# Substitutions in a minibinder against an Actinomycetospora MerR-type protein

The starting design is a 65-residue minibinder whose two helices and connecting loop lie against a largely helical surface of an HTH merR-type domain-containing protein from Actinomycetospora.

Target sequence: MGAESLDDEDTPALTTGRAAEFLGVRPAFLRSLDAGRILRPERSSGGHRRWSRRQLALAARIRELFDEGLTLTAAAMVVSLQDEVALVTRERDQAHDELDRARRDLSRARRELAAARGEPIALHGPSARVHHARGPGVPTTALRPPFPTPPPQRTPST

Starting binder: MSRSRRVLKRKYRIFLRAFRRARRRARGGEPDDEDDQYGVRSTPRALALVASLLAFAREALERLQ

Predicted starting complex, target first:
């Protein structure tokens, strides 16, 4: 029921002509992605191709790489690998955030326990934790300038 | 090993194999194979782009160990 929203980026709503117009490409480019099984649109009941907004974003990324001299298949592989690296990086960052939270909770609990028993707690000294000197310097976008990406899922962490 | 790490490792290996084939073709002067599903063009620009991506993916895999 909710998947039928016209604003859903997975809804296959655009004809090949409209999709090509949005992207500034020839319709033959989109048909080539379909023919090569690189990006397969749904078909309407009349057999006409229907493209989703997610597919248009993917096609735009593939077109940019194709224009730089990659084959369509190689461009699709680059896009797929880029997206998988981003996913792995996001999962790593989430795990780091959870660990940091657990560490803070543990430290607080230890101080509370020591206070309840009247024991002094060893101090760690002042911390500049909120001031990162700098990130590593090799962000997830090191291969190219910032990727044209779906909504930001970059979570700089460390 | 997480599912995402296994998927990245699999894609990395597939793409690495395609890159090596393209590099061999470039050195031997052979044309690209249009039937290769994961074909990488053997032009210097395509090879450089793919090599950079593979290095980045390998680093991401190493940071997860």
């Amino acid at each position: 029921m909710g998947a039928e929203s016209l604003d859903d980026e997975d809804t296959p709503a655009l004809t090949t002509g409209r999709a090509a117009e949005f992207l500034g490409v020839r319709p033959a480019f989109l048909r080539s992605l379909d023919a090569g099984r690189i990006l397969r649109p749904e078909r309407s009941s009349g057999g006409h191709r229907r493209w989703s907004r997610r597919q248009l974003a993917l096609a735009a990324r593939i077109r940019e790489l194709f224009d730089e001299g990659l084959t369509l298949t190689a461009a699709a592989m680059v896009v797929s690998l880029q997206d998988e690296v981003a996913l792995v990086t996001r999962e790593r960052d989430q795990a780091h955030d959870e660990l940091d939270r657990a560490r803070r909770d543990l430290s607080r609990a230890r101080r509370e326990l020591a206070a309840a028993r009247g024991e002094p707690i060893a101090l760690h000294g002042p911390s500049a934790r909120v001031h990162h000197a700098r990130g590593p310097g090799v962000p997830t976008t090191a291969l190219r300038p910032p990727f044209p990406t779906p909504p930001p899922q970059r979570t700089p962490s460390t | 090993m997480s599912r995402s790490r296994r998927v990245l490792k699999r894609k990395y290996r597939i793409f690495l194999r395609a890159f090596r084939r393209a590099r061999r073709r470039a050195r031997g002067g052979e044309p690209d194979d249009e039937d290769d599903q994961y074909g990488v063009r053997s032009t210097p620009r395509a090879l450089a782009l793919v090599a950079s991506l593979l290095a980045f993916a390998r680093e991401a895999l190493e940071r997860l160990q």

The binder's first helix runs along the target from M77 to E91, its loop reaches target G69 to T73, and its second helix covers target E68, L70, V78, L81 and V85. All structures and outcomes are computed, and none has been checked by experiment. Each trial modifies the incumbent, the best design so far.

## Trial 1: K11→E, A46→E

Binder K11 hydrogen-bonds to target S80 and forms a salt bridge with E84, while binder A46 grazes target G69 and L70. Predicted affinity falls with glutamate at both positions. The variant has no reliable placement, but repulsion between binder E11 and target E84 is a plausible cause.

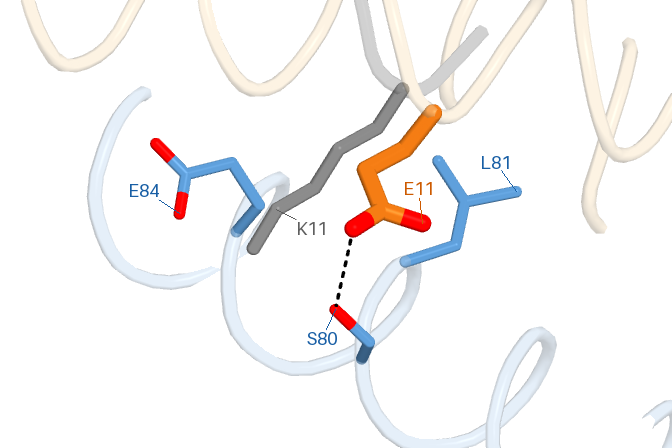
K11→E beside target S80, L81 and E84, with the old side chain gray, the new one orange and target residues blue. Only one of the repeated predictions is pictured each time, with dashes for its possible hydrogen bonds; a bond that most other predictions lack is treated as absent in the text.

## Trial 2: L8→W, Q37→Y, L53→W

Binder L8 rests against target E84, V85 and V88, and binder L53 against target V78 and L81. The backbone of binder Q37 hydrogen-bonds to target T73. The combination is predicted to be deleterious. Its contacts are uncertain; tryptophan may be too bulky for either leucine site.

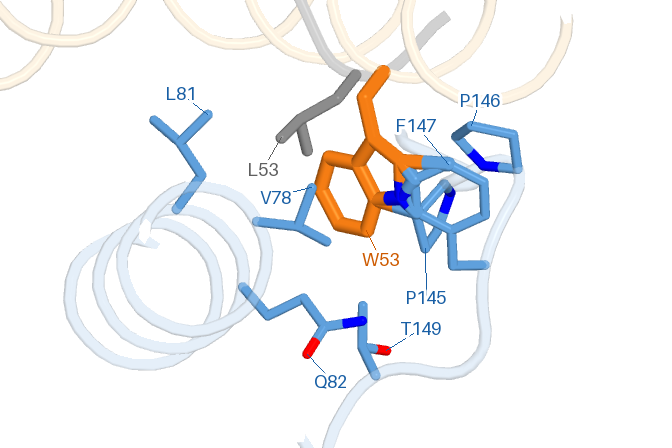
L53→W with nearby target residues, including V78, L81, Q82 and F147.

## Trial 3: Y12→T, F15→Y, A60→P

Binder F15 sits among target M77, V78 and L81, whereas binder Y12 and A60 only brush target L81 and V85, respectively. Predicted affinity decreases, and no dependable arrangement emerges. Proline may disrupt the second helix, or the tyrosine hydroxyl may suit the nonpolar patch poorly.

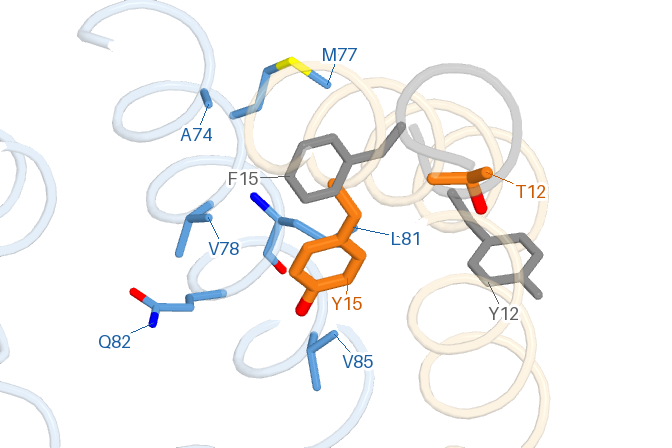
F15→Y and Y12→T, overlaid on the incumbent's pose, near target M77, V78 and L81.

## Trial 4: L8→F, R41→H, E59→D

Binder L8 contacts target E84, V85 and V88. Binder R41 lies along target G69 to T71 and hydrogen-bonds to the G69 backbone, while binder E59 has no stable partner. These substitutions are predicted to be deleterious. The geometry is unresolved, though crowding at position 8 would fit trial 2 as well.

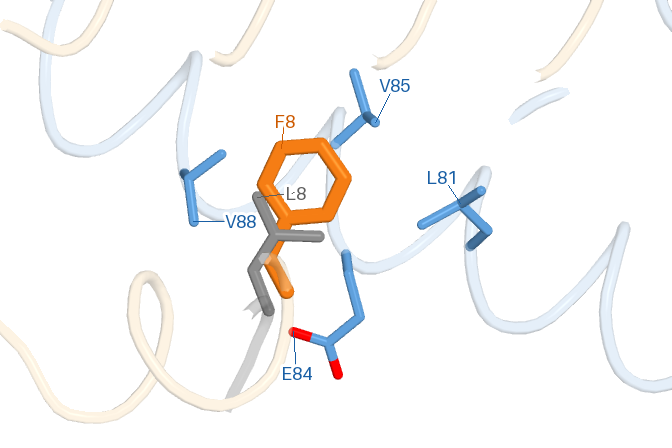
L8→F among target L81, E84, V85 and V88.

## Trial 5: G39→P, R63→Q

Binder G39 makes a backbone hydrogen bond to target T71, and binder R63 sits near the similarly charged target R92. The pair is predicted to be neutral and is not retained. Binder P39 only skims target T71 and A74, while binder Q63 hydrogen-bonds to target R92 and touches L143. Relief of repulsion may offset the lost backbone bond.

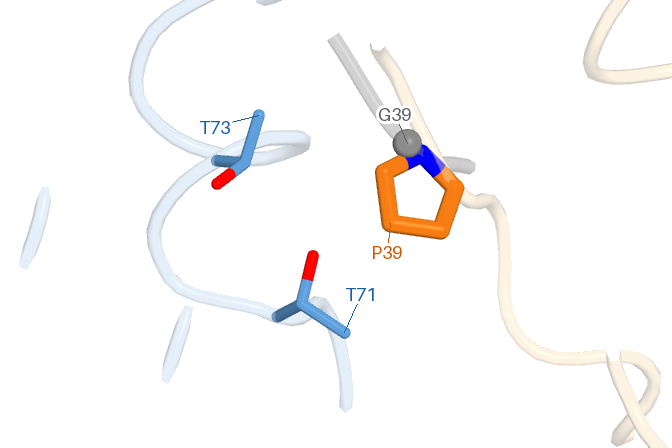
G39→P next to target T71 and T73.

## Trial 6: V7→Y, L49→F

Binder V7 leans on target E84, and binder L49 on target E68 and L70. With aromatic rings at both positions, predicted affinity falls. The binder cannot be placed with confidence; one or both sites may lack room for a ring.

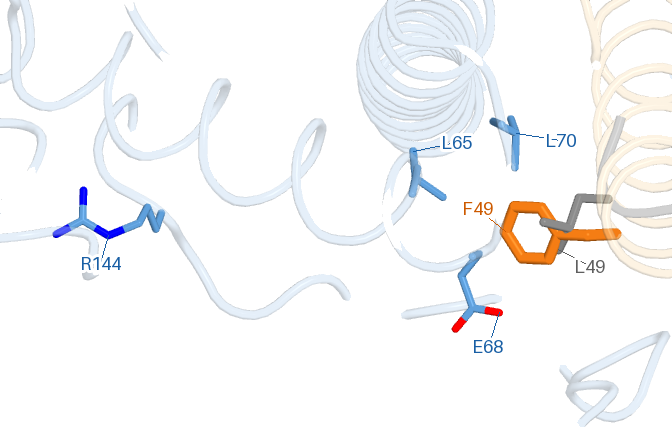
L49→F near target L65, E68, L70 and R144.

## Trial 7: G39→Q, R41→E

In the binder loop, G39 hydrogen-bonds to target T71, and R41 to the backbone of target G69. Predicted affinity is essentially unchanged, so the incumbent stays. Both bonds disappear, but binder E41 still lies along target G69 to T71. Binder S2 gains a hydrogen bond to target E91, and binder L53 reaches target Q82. The loop bonds may be dispensable, or these gains may compensate.

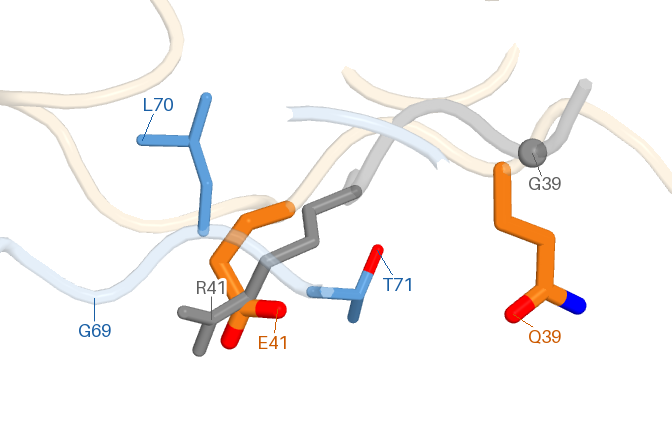
R41→E and G39→Q along target G69, L70 and T71.

## Trial 8: K11→I, Y38→K

Binder K11 engages target S80 and E84, while binder Y38 makes glancing contact with target T73 and M77. The pair is predicted to be deleterious. No trustworthy pose results, but isoleucine cannot make lysine's polar interactions, which may explain the loss.

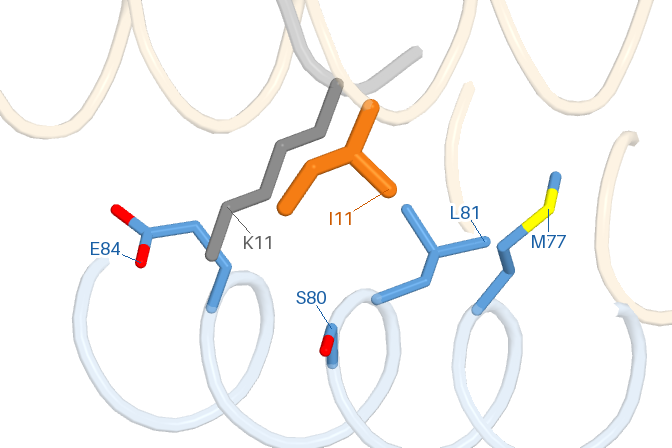
K11→I beside target M77, S80, L81 and E84.

## Trial 9: V7→F, R45→M

Binder V7 touches target E84, and binder R45 holds target E68 through a salt bridge and a hydrogen bond to its backbone. Predicted affinity decreases, leaving the interface ill defined. Loss of the charge pair could be responsible, as could a ring at position 7.

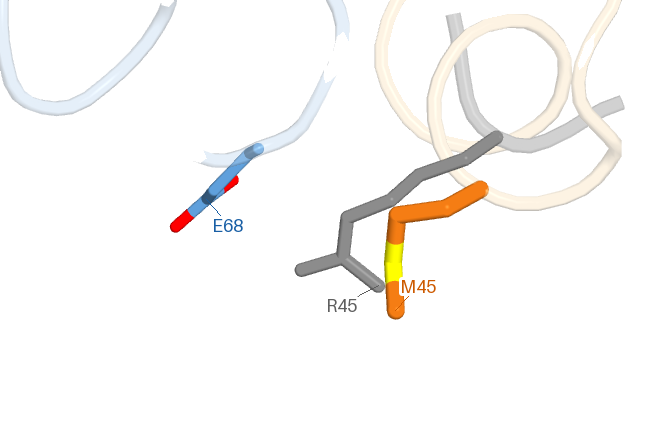
R45→M opposite target E68.

## Trial 10: L8→H, R41→M, R63→L

Binder L8 meets target E84, V85 and V88, binder R41 follows target G69 to T71, and binder R63 neighbors target R92. Predicted affinity falls. New contacts cannot be assigned, but since positions 41 and 63 tolerate other substitutions, suspicion rests on the polar histidine facing the target's valines.

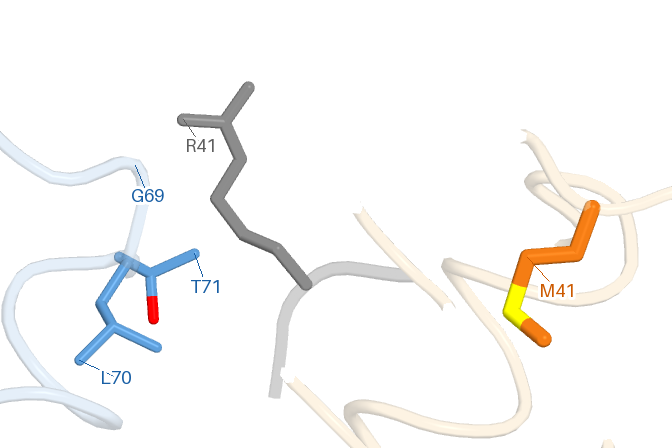
R41→M, superposed on the incumbent's pose, with target G69, L70 and T71.

## Trial 11: F15→L, L53→F

Binder F15 and L53 approach target V78 and L81 from different helices, with F15 also touching target M77. Predicted affinity rises sharply, and this variant becomes the incumbent. Binder L15 contacts target V78, while binder F53 spans target L65, V78 and Q82; binder S4 loses contact with target L87. Moving the ring to the second helix probably fills the hydrophobic patch better, although neither substitution is tested alone.

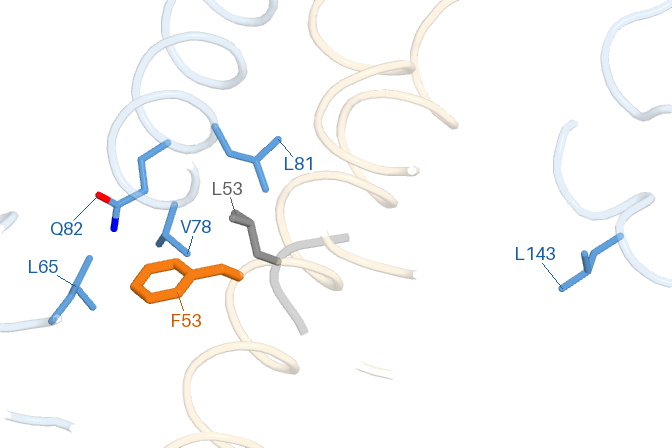
L53→F among target L65, V78, L81, Q82 and L143.

## Trial 12: A46→R, L64→Y

In the new incumbent, binder A46 grazes target E68 and L70, and binder L64 rests on target V88. The pair is predicted to be strongly deleterious. Without a credible pose the cause is unclear, though position 46 may need a small residue, which would also fit trial 1.

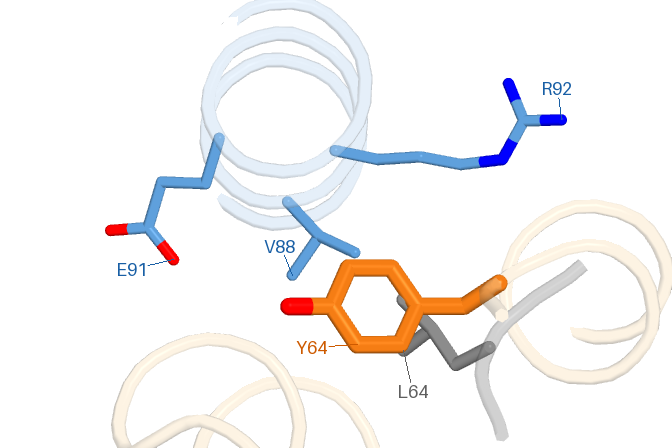
L64→Y near target V88, E91 and R92.

## Trial 13: S4→V, K11→Y

Binder S4 hydrogen-bonds to target E91, while binder K11 bonds to target S80 and touches M77. Predicted affinity decreases. Binder V4 now meets target E84 and V88, and binder Y11 lies against target M77, S80 and L81. Binder M1, I14 and Q37 also gain contacts, yet these apparently fail to repay the lost side-chain hydrogen bonds.

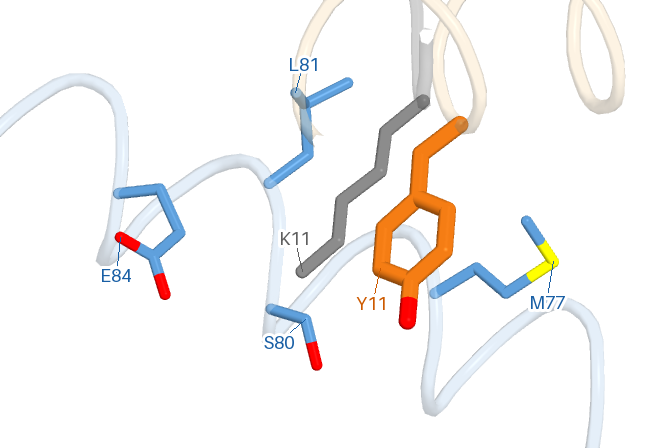
K11→Y with target M77, S80, L81 and E84.

## Trial 14: R45→N, L49→H, A57→W

Binder R45 forms a salt bridge with target E68, which binder L49 also touches, and binder A57 sits against target L81. Predicted affinity falls steeply, and the placement becomes doubtful. The lost charge, a polar residue at 49 and tryptophan's bulk at 57 could each contribute.

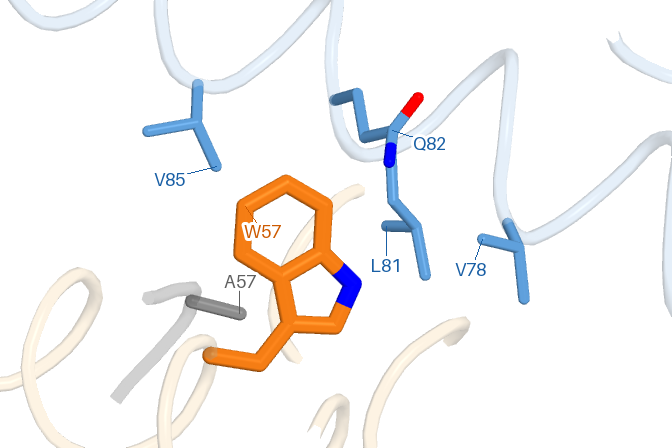
A57→W beside target V78, L81, Q82 and V85.

## Trial 15: Y12→F, L15→H, R45→N

Binder Y12 brushes target L81, binder L15 contacts target V78, and binder R45 pairs with target E68. The set is predicted to be highly deleterious. The complex is too uncertain to interpret, but histidine probably suits the hydrophobic patch poorly, and asparagine cannot form the salt bridge.

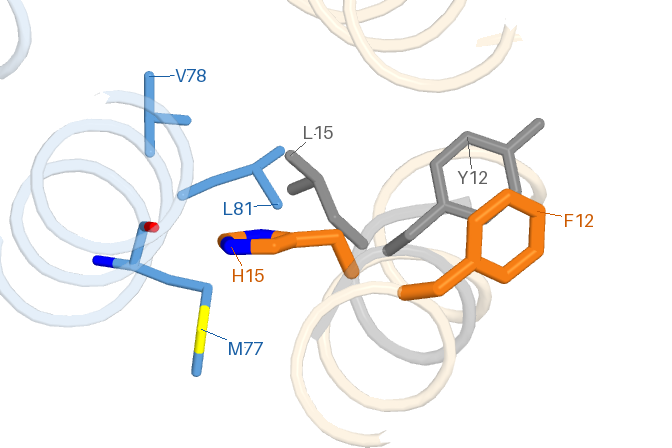
L15→H and Y12→F, laid onto the incumbent's pose, near target M77, V78 and L81.

## Trial 16: L8→M, K11→R, R45→Y

Binder L8 nestles among target L81, E84, V85 and V88, binder K11 bonds to target S80, and binder R45 pairs with target E68. Predicted affinity decreases greatly, with no convincing pose. Removing the charge at 45 is the most drastic chemical change, but the two conservative substitutions cannot be cleared.

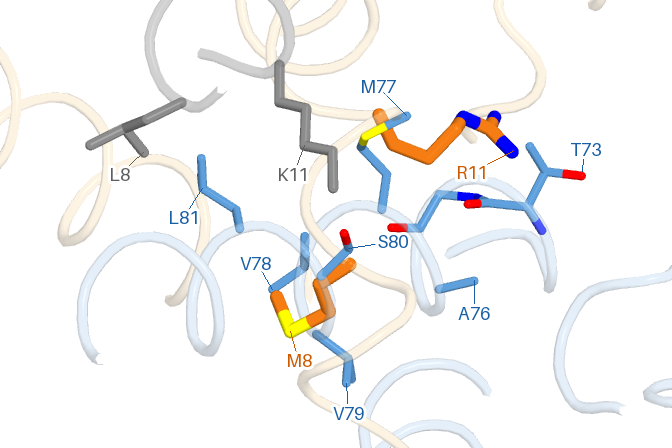
L8→M and K11→R with target residues including M77, S80 and L81.

## Trial 17: D36→A, R41→K, L64→P

All three binder positions lie outside the helices: D36 has no persistent contact, R41 touches target G69, and L64 touches target V88. Predicted affinity increases markedly, and the variant replaces the incumbent. The binder shifts, bringing its K41 against target T71 and its P64 lightly against target R92, while its A36 remains without a partner. Binder S4 regains target L87, and binder R5 reaches target V88. Better seating of the first helix may help, but the local contacts do not explain so large a gain or single out one substitution.

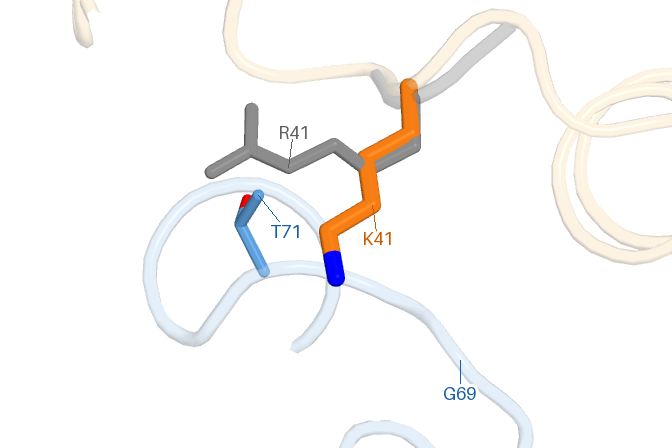
R41→K near target G69 and T71, with the earlier binder laid onto the new pose.

## Trial 18: L8→M, K11→F, K41→L

Binder L8 contacts target L81, E84, V85 and V88, binder K11 bonds to target S80 and E84, and binder K41 meets target T71. Predicted affinity falls sharply. The new contacts are indeterminate, but phenylalanine lacks lysine's charge and hydrogen-bond donor, a likely cost.

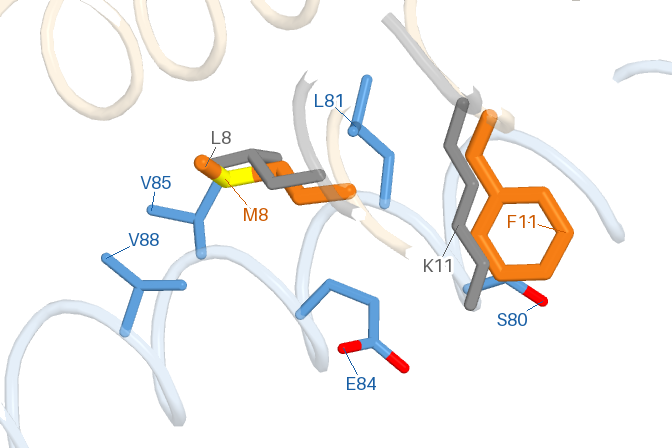
L8→M and K11→F beside target S80, L81, E84, V85 and V88.

## The design carrying F15→L, D36→A, R41→K, L53→F and L64→P

The best design is that of trial 17, which retains the substitutions of trial 11. Its interface is confidently modelled, and its predicted affinity is far above that of the start.

Final binder: MSRSRRVLKRKYRILLRAFRRARRRARGGEPDDEDAQYGVKSTPRALALVASFLAFAREALERPQ

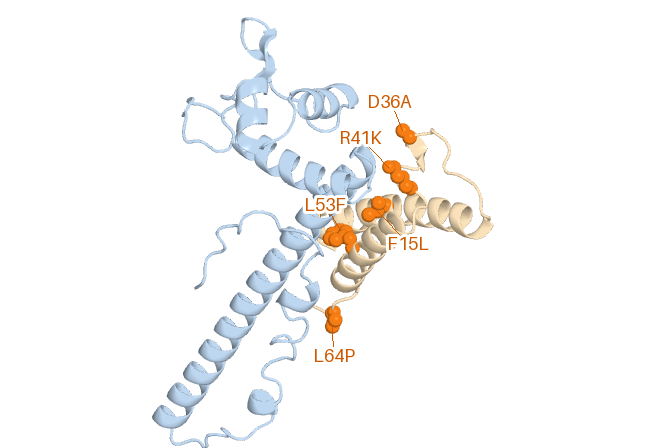
The whole final complex, with the target pale blue, the binder pale orange and side chains that differ from the start as orange spheres.

The predictions favor a hydrophobic center covering target M77, V78, L81, V85 and V88. The binder supplies it with leucine at 8, leucine at 15 paired with phenylalanine at 53, and small alanines at 57 and 60. Polar anchors border this center: binder S4 to target E91, binder K11 to target S80 and E84, and binder R45 to target E68. Binder positions 39, 41 and 63 are more permissive, and A36, K41 and P64 are favored as a group.

Every variant that replaces binder L8, K11 or R45 has lower predicted affinity. The predictions also disfavor rings at 7 and 49, long charged residues at 46, tryptophan at 53 or 57, polar groups at 15 and proline at 60. Because each was tried alongside other substitutions, these cautions are inferences. Overall, the models favor closely fitted nonpolar side chains over added bulk, with positive charges facing target E68 and E84.